# Reshaping a minibinder against an arsenate reductase

A phenylalanine on a strand of the target sat in the middle of this site, with a strand and two helices of the binder gathered around it. The target was arsenate reductase (glutaredoxin) from a Marinimicrobia bacterium, and the binder was an 86-residue miniprotein.

Target sequence: MLSDKNIPFTIIEYLKNPLKVKQLKHIIKLLDLNAFDIVRTTEKDYKDNNLEALSNDEQKLLEAIEQFPKIMQRPIIIHGKKAVIGRPPENINKIL

Starting binder: MSEKDKKRLEILKELRERIERDLEAVRSGKKVSKPIIEYLNSKMAEASDYDSIIFISDMSGDDIEVVLEIMLLIVNSMIEKIEKSN

This is the structural model for those sequences.
């Protein structure tokens, strides 16, 4: 069964194909984090668009990530039902 | 160690060396040869029974170094598991 999986690494280029809110909701559930936890508040798009005002509204914050994908924390690595933010890279050991 | 495990180790160690070379090139400001992801997946498919691992990243831009570092850690983990189970 498991030996039928032939592509062990899949790359999602989220800046070219932004993630949808439904996908982002699934991702933060796998990370066991909140939407704010995957926002890079130092990004220009976060500051220029006054996205701090949305910090207490998970739905609108996820919509903002969909609109301004550069504000999302990266890389995010998913293995099965678990995920981590890969900074530092050693976080991968938590989900192997 | 089984013959299957010996072949898996050989492939994984070759993959580790390729990732290490690509990391060195990236850190030196050189471009890595394409198709690095296709090469890695080809070698991993030969060596692995594992589920797919998904990277949500800007690998074509700012994330190439950190993604390669993570891939190296994964490959090293696979090598360790085979060596320890024997």
């Amino acid at each position: 069964m498991l030996s039928d999986k032939n592509i062990p690494f899949t790359i999602i280029e989220y800046l070219k194909n932004p993630l949808k809110v439904k996908q982002l909701k699934h991702i933060i559930k796998l990370l066991d984090l909140n939407a704010f936890d995957i926002v890079r508040t130092t990004e220009k798009d976060y500051k220029d668009n006054n996205l701090e005002a949305l910090s207490n509204d998970e739905q609108k914050l996820l919509e903002a990530i969909e609109q301004f994908p550069k504000i999302m924390q990266r890389p995010i690595i998913i293995h099965g039902k678990k995920a981590v933010i890969g900074r530092p890279p050693e976080n991968i050991n938590k989900i192997l | 160690m089984s013959e299957k495990d010996k072949k898996r180790l050989e492939i994984l160690k070759e993959l580790r060396e390729r990732i290490e070379r690509d990391l060195e090139a990236v850190r030196s400001g050189k471009k890595v040869s394409k198709p690095i992801i296709e090469y890695l997946n080809s070698k991993m498919a030969e060596a692995s029974d594992y589920d797919s691992i998904i990277f949500i990243s800007d690998m074509s831009g700012d994330d190439i170094e950190v993604v390669l570092e993570i891939m190296l850690l994964i490959v090293n983990s696979m090598i360790e598991k085979i060596e320890k189970s024997n």

Every structure and binding effect here was predicted by computer, not measured in a laboratory.

The phenylalanine was target F9. Binder residues 53 to 57 ran between two target strands, making backbone hydrogen bonds to both, while the binder's third helix stretched from target R74 and R87 to a hydrophobic patch around target P89 and I92. Each candidate carried two swaps in the binder and was compared with the parent, the best design up to that point.

## S to Y at position 52, I to Y at position 53

Binder S52 hydrogen-bonded to the backbone of target I7, and binder I53 rested against target F9 and H79. With tyrosine at both, predicted affinity held steady.

Y52 traded its hydrogen bond for contact with target P8. Y53 reached target I77 and I92 and hydrogen-bonded to H79. Losses elsewhere may have offset these gains, and the parent stayed.

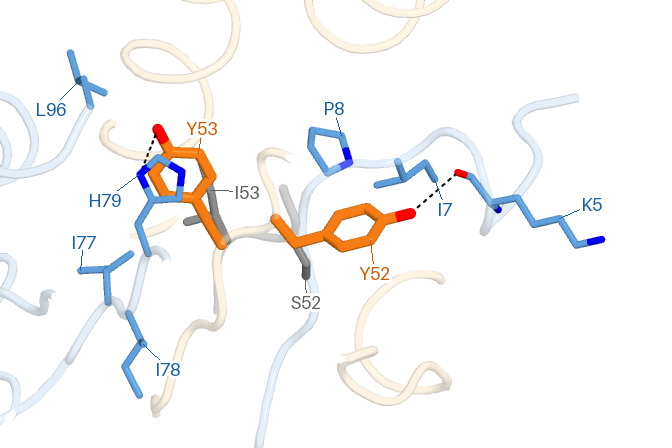
I to Y at position 53 and S to Y at position 52 near target I7, P8 and H79, with old side chains gray, new ones orange and target residues blue. These views use one predicted model apiece and draw its polar contacts as dashes; a bond that most other predictions lack is treated as absent in the text.

## S to G at position 57, L to N at position 73

Binder S57 touched target P75, and binder L73 covered target P89, E90 and I92. Set against the parent, this candidate's computed binding was judged worse.

G57 kept its backbone pairing but left P75, and N73 hardly reached the patch. A floppier strand or a polar amide over hydrophobic surface could explain the decline.

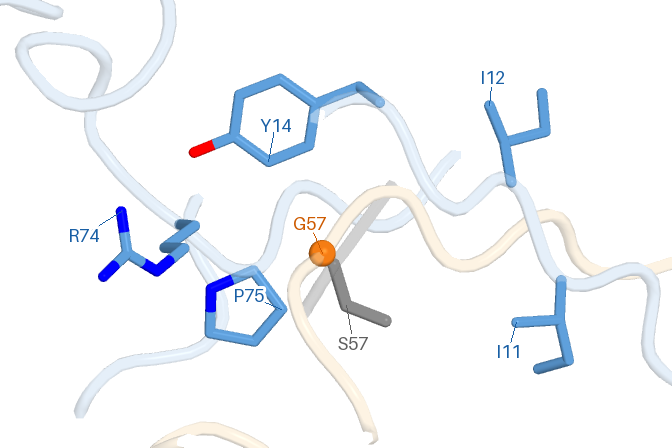
S to G at position 57, with target I12 and P75.

## I to V at position 74, S to M at position 77

Binder I74 lay against target F9, I92 and L96, while binder S77 only grazed L96. The swaps seemed to diminish predicted affinity.

The shorter valine lost target I92, which may have cost more than methionine gained by settling onto L96.

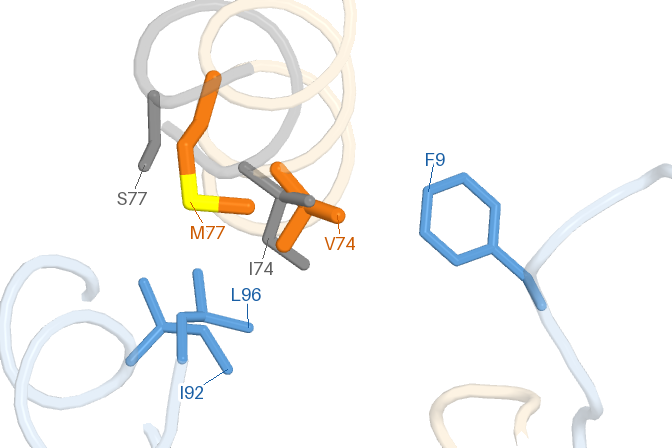
I to V at position 74 and S to M at position 77, with target F9, I92 and L96.

## M to H at position 59, D to A at position 62

Binder M59 leaned on target I11, and binder D62 formed a salt bridge with target R74. Built into the parent, these swaps loosened modelled binding.

Histidine still touched I11, but alanine had no charge to offer the arginine. The missing salt bridge was the likelier cause.

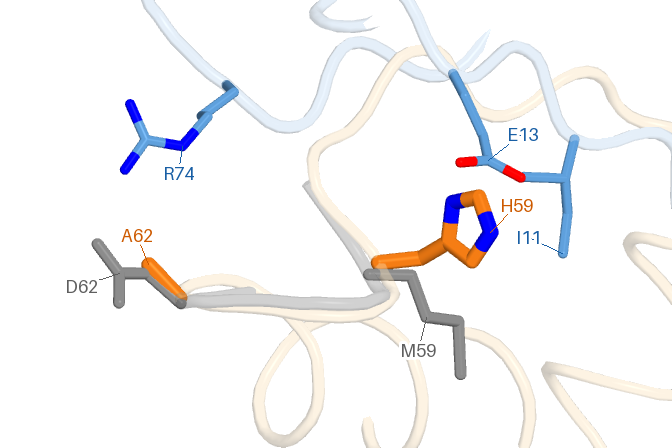
M to H at position 59 and D to A at position 62, with target I11 and R74.

## A to G at position 45, I to Y at position 54

Binder A45, in the second helix, scarcely met target N6 and P8. Binder I54 touched target I12 and paired with the backbone of I78. The computed comparison came back better, and this candidate became the parent.

Y54 kept the pairing and spread across target L2, T10, I12 and I78, while G45 stayed peripheral. Elsewhere, binder K34 gained a salt bridge to target E13. The broad ring plausibly covered the strands better, although neither swap was tested alone.

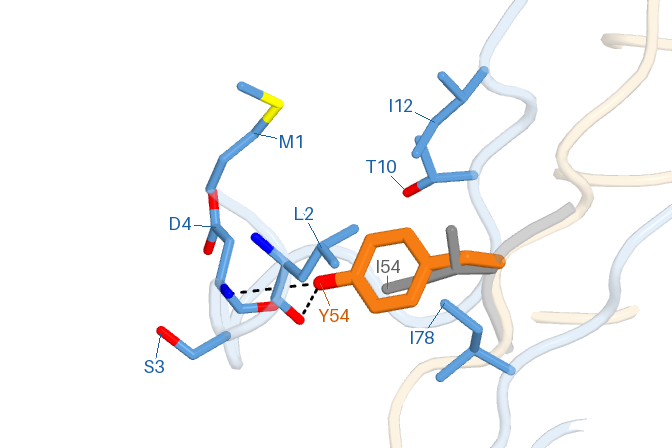
I to Y at position 54, with target L2, T10, I12 and I78.

## N to L at position 41, S to D at position 77

Binder N41 touched target F9 and I11 and hydrogen-bonded to the F9 backbone. Binder S77 still only skimmed target L96. After these swaps, the binder was expected to bind tighter, and both were carried into a new parent.

L41 gave up the hydrogen bond but set a nonpolar side chain against F9 and I11, probably a better match. D77 now contacted L96, an unusual partner for a carboxylate, so its contribution remained unclear.

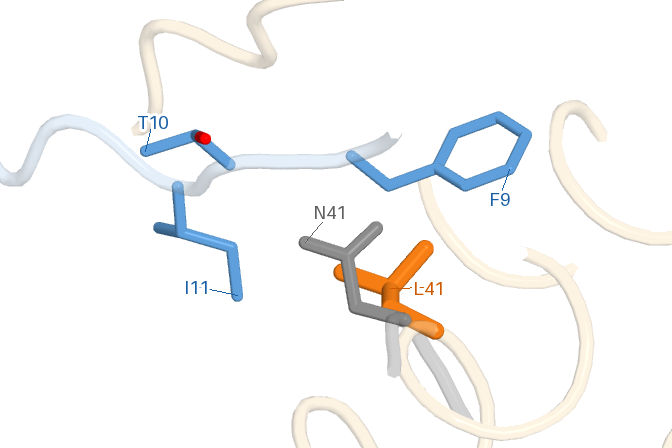
N to L at position 41, with target F9, T10 and I11.

## I to V at position 53, E to D at position 69

Binder I53 touched target F9 and H79, and binder E69 lay on target P89. With both shortened, predicted affinity did not move appreciably, and the parent stayed.

These contacts and the strand pairing all survived, suggesting that neither position needed the extra carbon.

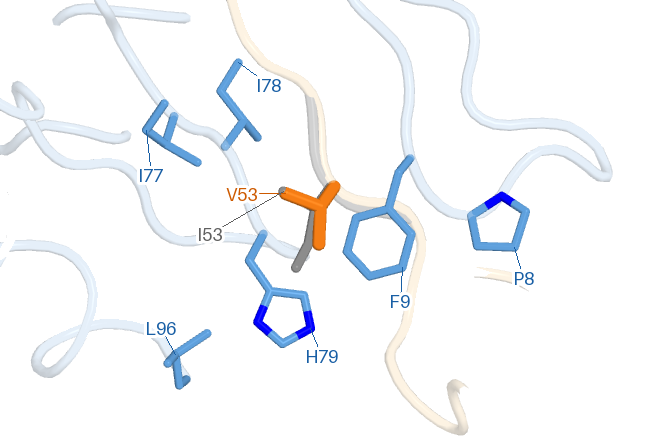
I to V at position 53, with target P8, F9 and H79.

## I to A at position 37, L to D at position 73

Binder I37 rested on target I11, and binder L73 on target P89, E90 and I92. This candidate's modelled binding was rated below the parent's.

A37 lost steady contact, and D73 kept only I92. Stripping cover from I11 could have hurt, as could placing an acid near a hydrophobic patch and the acidic E90.

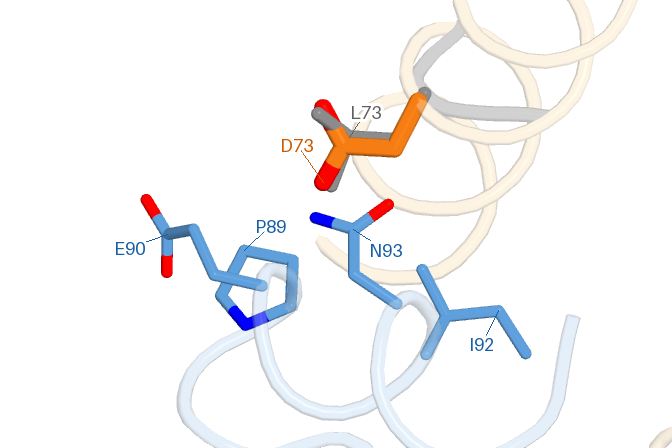
L to D at position 73, with target P89, E90 and I92.

## K to N at position 34, Y to L at position 50

Binder K34 made a salt bridge with target E13 but also sat near the positive target K16. Binder Y50 touched target H79 and L96. The swaps appeared to leave predicted affinity intact, and neither was kept.

N34 hydrogen-bonded to E13, and L50 exchanged L96 for target F9. Losing the repulsion from K16 may have balanced losing the bridge.

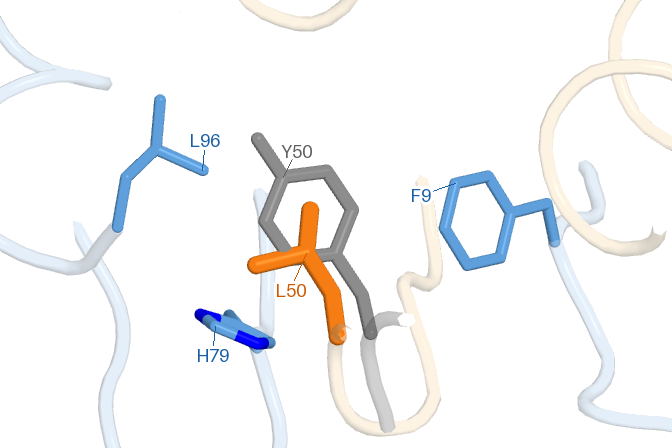
Y to L at position 50, with target F9, H79 and L96.

## S to E at position 48, I to L at position 56

Binder S48 touched target F9, and binder I56 nestled among target I12, Y14, I27, I76 and I78. Introduced into the parent, these swaps weakened computed binding.

E48 lost its hold on F9, while L56 kept the same neighbours. Perhaps a charge sat poorly beside the ring, or leucine fitted less well because it lacks the beta branch that strands favor.

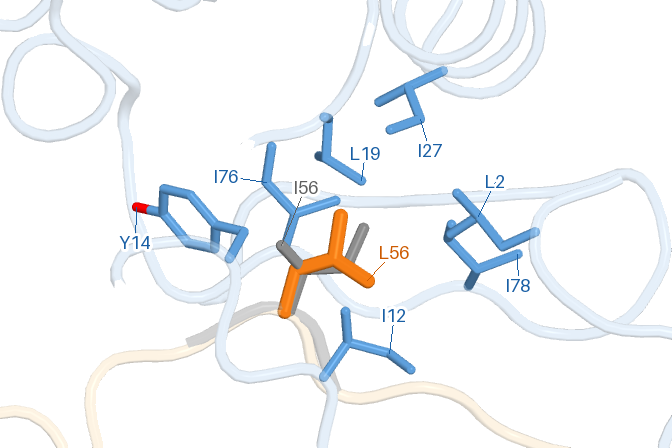
I to L at position 56, with target I12, Y14, I27, I76 and I78.

## I to K at position 37, I to L at position 70

Binder I37 covered target I11, and binder I70 fitted against target I77, G86, P89 and I92. Against the parent, the prediction was worse.

K37 kept I11 and bridged to target E13, but binder K34 lost its own bridge there. L70 left G86 and picked up target P75. The lysine seemingly just replaced an existing charge pair, and either swap could have spoiled the hydrophobic fit.

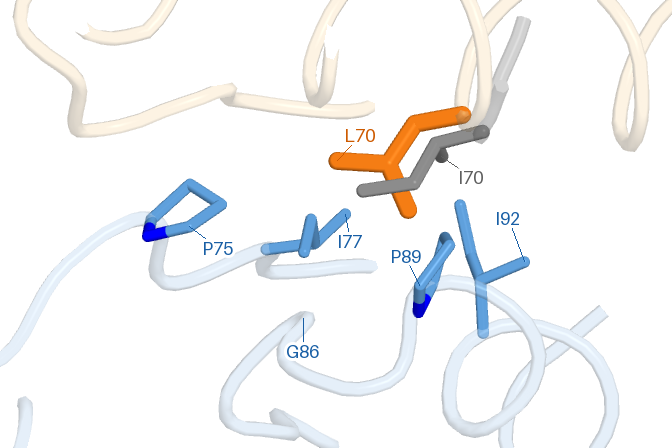
I to L at position 70, with target P75, I77, G86, P89 and I92.

## I to V at position 56, S to T at position 60

Binder I56 reached as far as target I27 and I78, while binder S60 merely brushed target R74. After these swaps, the binder was expected to bind as before, and the parent remained.

V56 lost I27 and I78 but kept target I12, Y14 and I76, along with its backbone pairing. T60 made no lasting contact. Branching may have mattered more than reach at position 56.

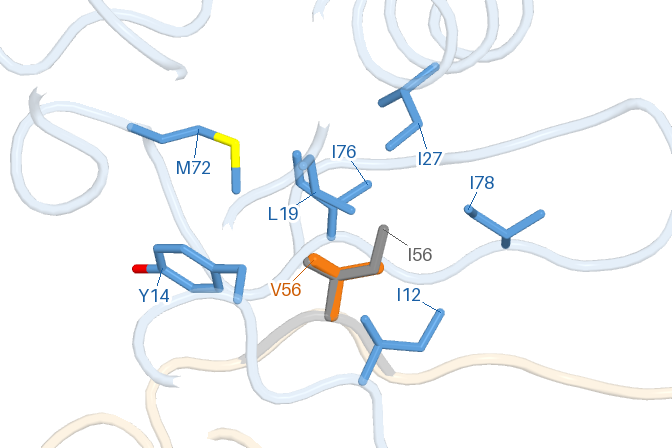
I to V at position 56, with target I12, Y14, I27 and I76.

## S to A at position 48, D to W at position 62

Binder S48 lay beside target F9, and binder D62 in this parent bridged both target R74 and R87. Under these swaps, predicted affinity went down.

A48 still touched F9, but W62 made neither salt bridge and only skirted R87. As with alanine at position 62, losing the acid was the more plausible cause.

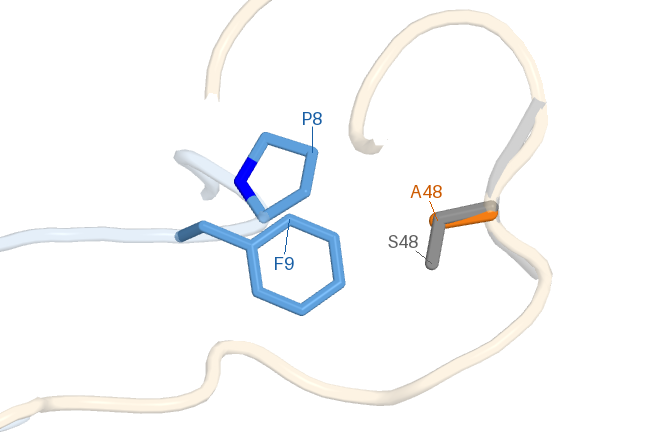
S to A at position 48, with target P8 and F9.

## S to E at position 60, L to Y at position 73

Binder S60 had little contact with target R74, while binder L73 lay across target P89, E90 and I92. This candidate's computed binding was judged equivalent, so the parent stood.

Y73 covered the same patch, which apparently had room for a ring. E60 came near the like-charged target E13 without an evident net penalty.

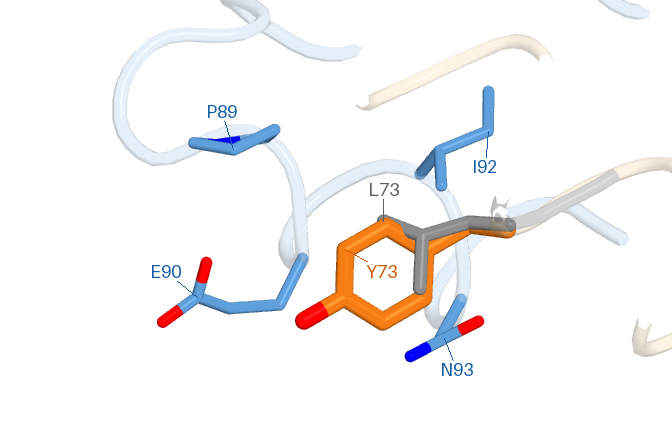
L to Y at position 73, with target P89, E90 and I92.

## K to P at position 34, D to E at position 62

Binder K34 paired with target E13, and binder D62 with target R74 and R87. These swaps seemed to leave modelled affinity where it was, and neither was adopted.

P34 lost steady contact, again suggesting that the lysine was dispensable. E62 bridged only R74, but keeping a negative charge there may have sufficed.

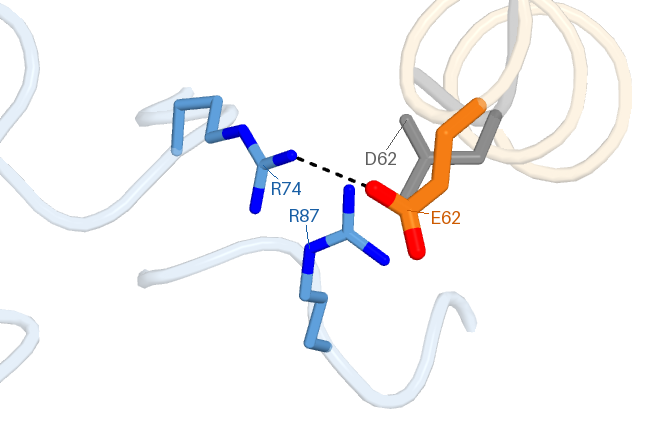
D to E at position 62, with target R74 and R87.

## I to M at position 53, K to G at position 81

Binder I53 sat against target F9 and H79, and binder K81 was just within reach of target L96. Placed in the parent, these swaps preserved predicted binding and were not retained.

M53 added target I77, and G81 had no stable contact. Like tyrosine and valine, methionine kept the backbone bonds to target P8 and T10, which probably mattered more than side-chain size.

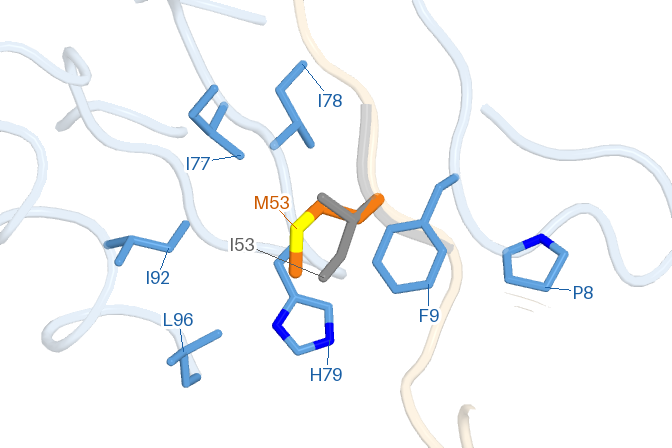
I to M at position 53, with target F9, I77 and H79.

## S to M at position 52, I to V at position 56

Binder S52 hydrogen-bonded to the backbone of target I7, and binder I56 sat between target I12 and I76. The computed comparison came out level, leaving the parent in place.

M52 replaced the hydrogen bond with side-chain contact on I7, perhaps an even trade. V56 again gave up target I27 and I78 at no apparent cost.

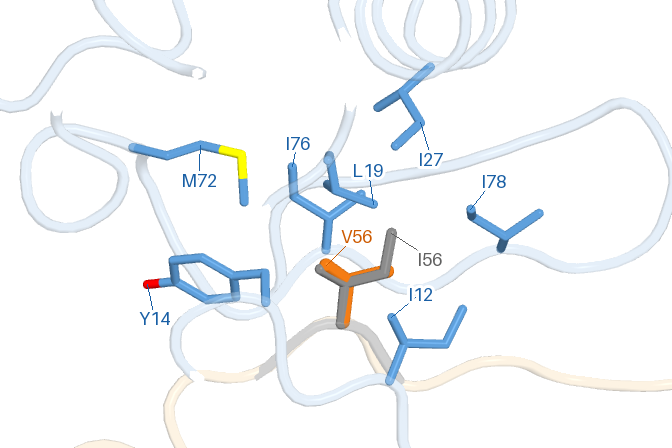
I to V at position 56, with target I12, I27, I76 and I78.

## D to W at position 62, D to L at position 77

Binder D62 engaged target R74 and R87, and binder D77 rested on target L96. After these swaps, the binder was expected to bind more loosely.

L77 kept its contact, while W62 again lost both bridges. Two setbacks with different companion swaps pointed toward the tryptophan, although the leucine may have contributed.

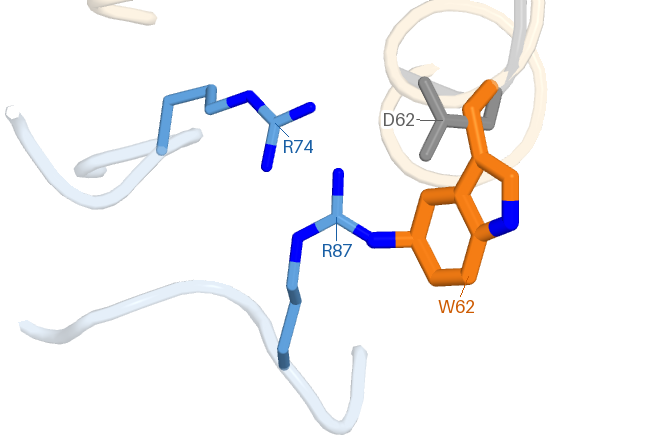
D to W at position 62, with target R74 and R87.

## I to V at position 56, L to A at position 73

Binder I56 extended to target I27 and I78, and binder L73 covered target P89, E90 and I92. With both trimmed, predicted affinity stayed about the same, and the parent was kept.

V56 behaved as before, and A73 only grazed target I92 and L96. Bulk at position 73 therefore looked optional, so polarity or the companion swaps better explained the asparagine and aspartate results. Binder D62 also lost both salt bridges here, and the contacts did not explain why that went unpunished.

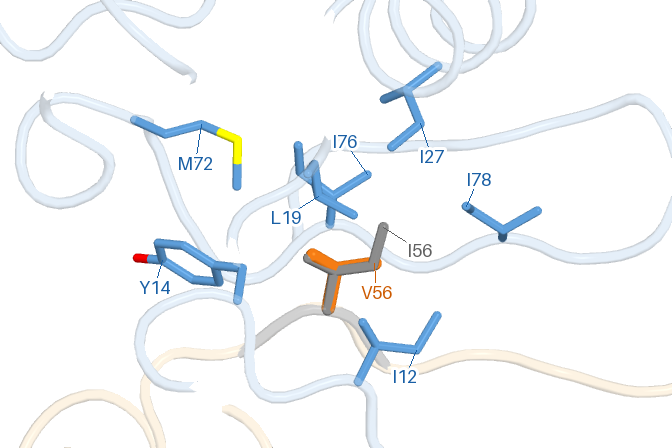
I to V at position 56, with target I12, Y14, I27 and I76.

## The resulting design

The best design carried N to L at position 41, A to G at position 45, I to Y at position 54 and S to D at position 77. It was predicted to bind far better than the start, with a confidently modelled interface.

Final binder: MSEKDKKRLEILKELRERIERDLEAVRSGKKVSKPIIEYLLSKMGEASDYDSIYFISDMSGDDIEVVLEIMLLIVNDMIEKIEKSN

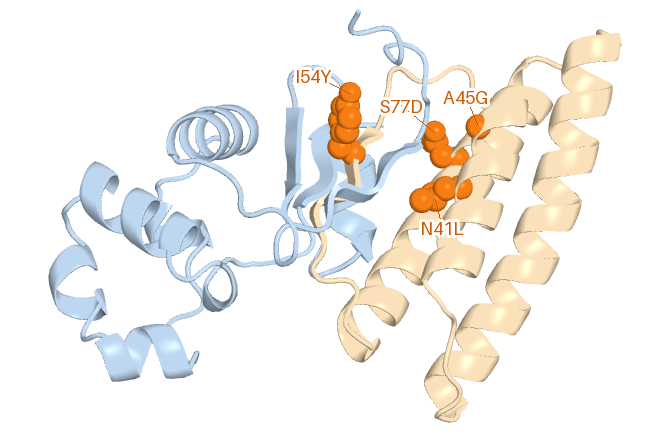
The whole final complex, with the target pale blue, the binder pale orange and side chains that differ from the start as orange spheres.

## What this target wanted from a binder

The predictions favored an interface built on binder residues 53 to 57, paired by their backbone with the target's strands. Position 53 accepted varied hydrophobic or aromatic side chains, tyrosine at 54 lay across target T10, I12 and I78, and beta-branched isoleucine or valine suited 56. Around the strand, the favored design had hydrophobic residues at binder positions 37 and 41 over target I11 and F9, and isoleucines at 70 and 74 against target I92.

An acid at binder position 62, facing target R74 and R87, was preferred, even though its individual salt bridges were not always needed. Binder position 73 tolerated leucine, tyrosine or alanine, and positions 34, 52 and 60 were permissive.

The predictions argued against removing that acid, placing asparagine or aspartate at 73, or disturbing the isoleucines at 37, 70 and 74. Glutamate at 48, leucine at 56 and glycine at 57 were also suspect. Because every swap came with a partner, these preferences remained inferences from paired changes.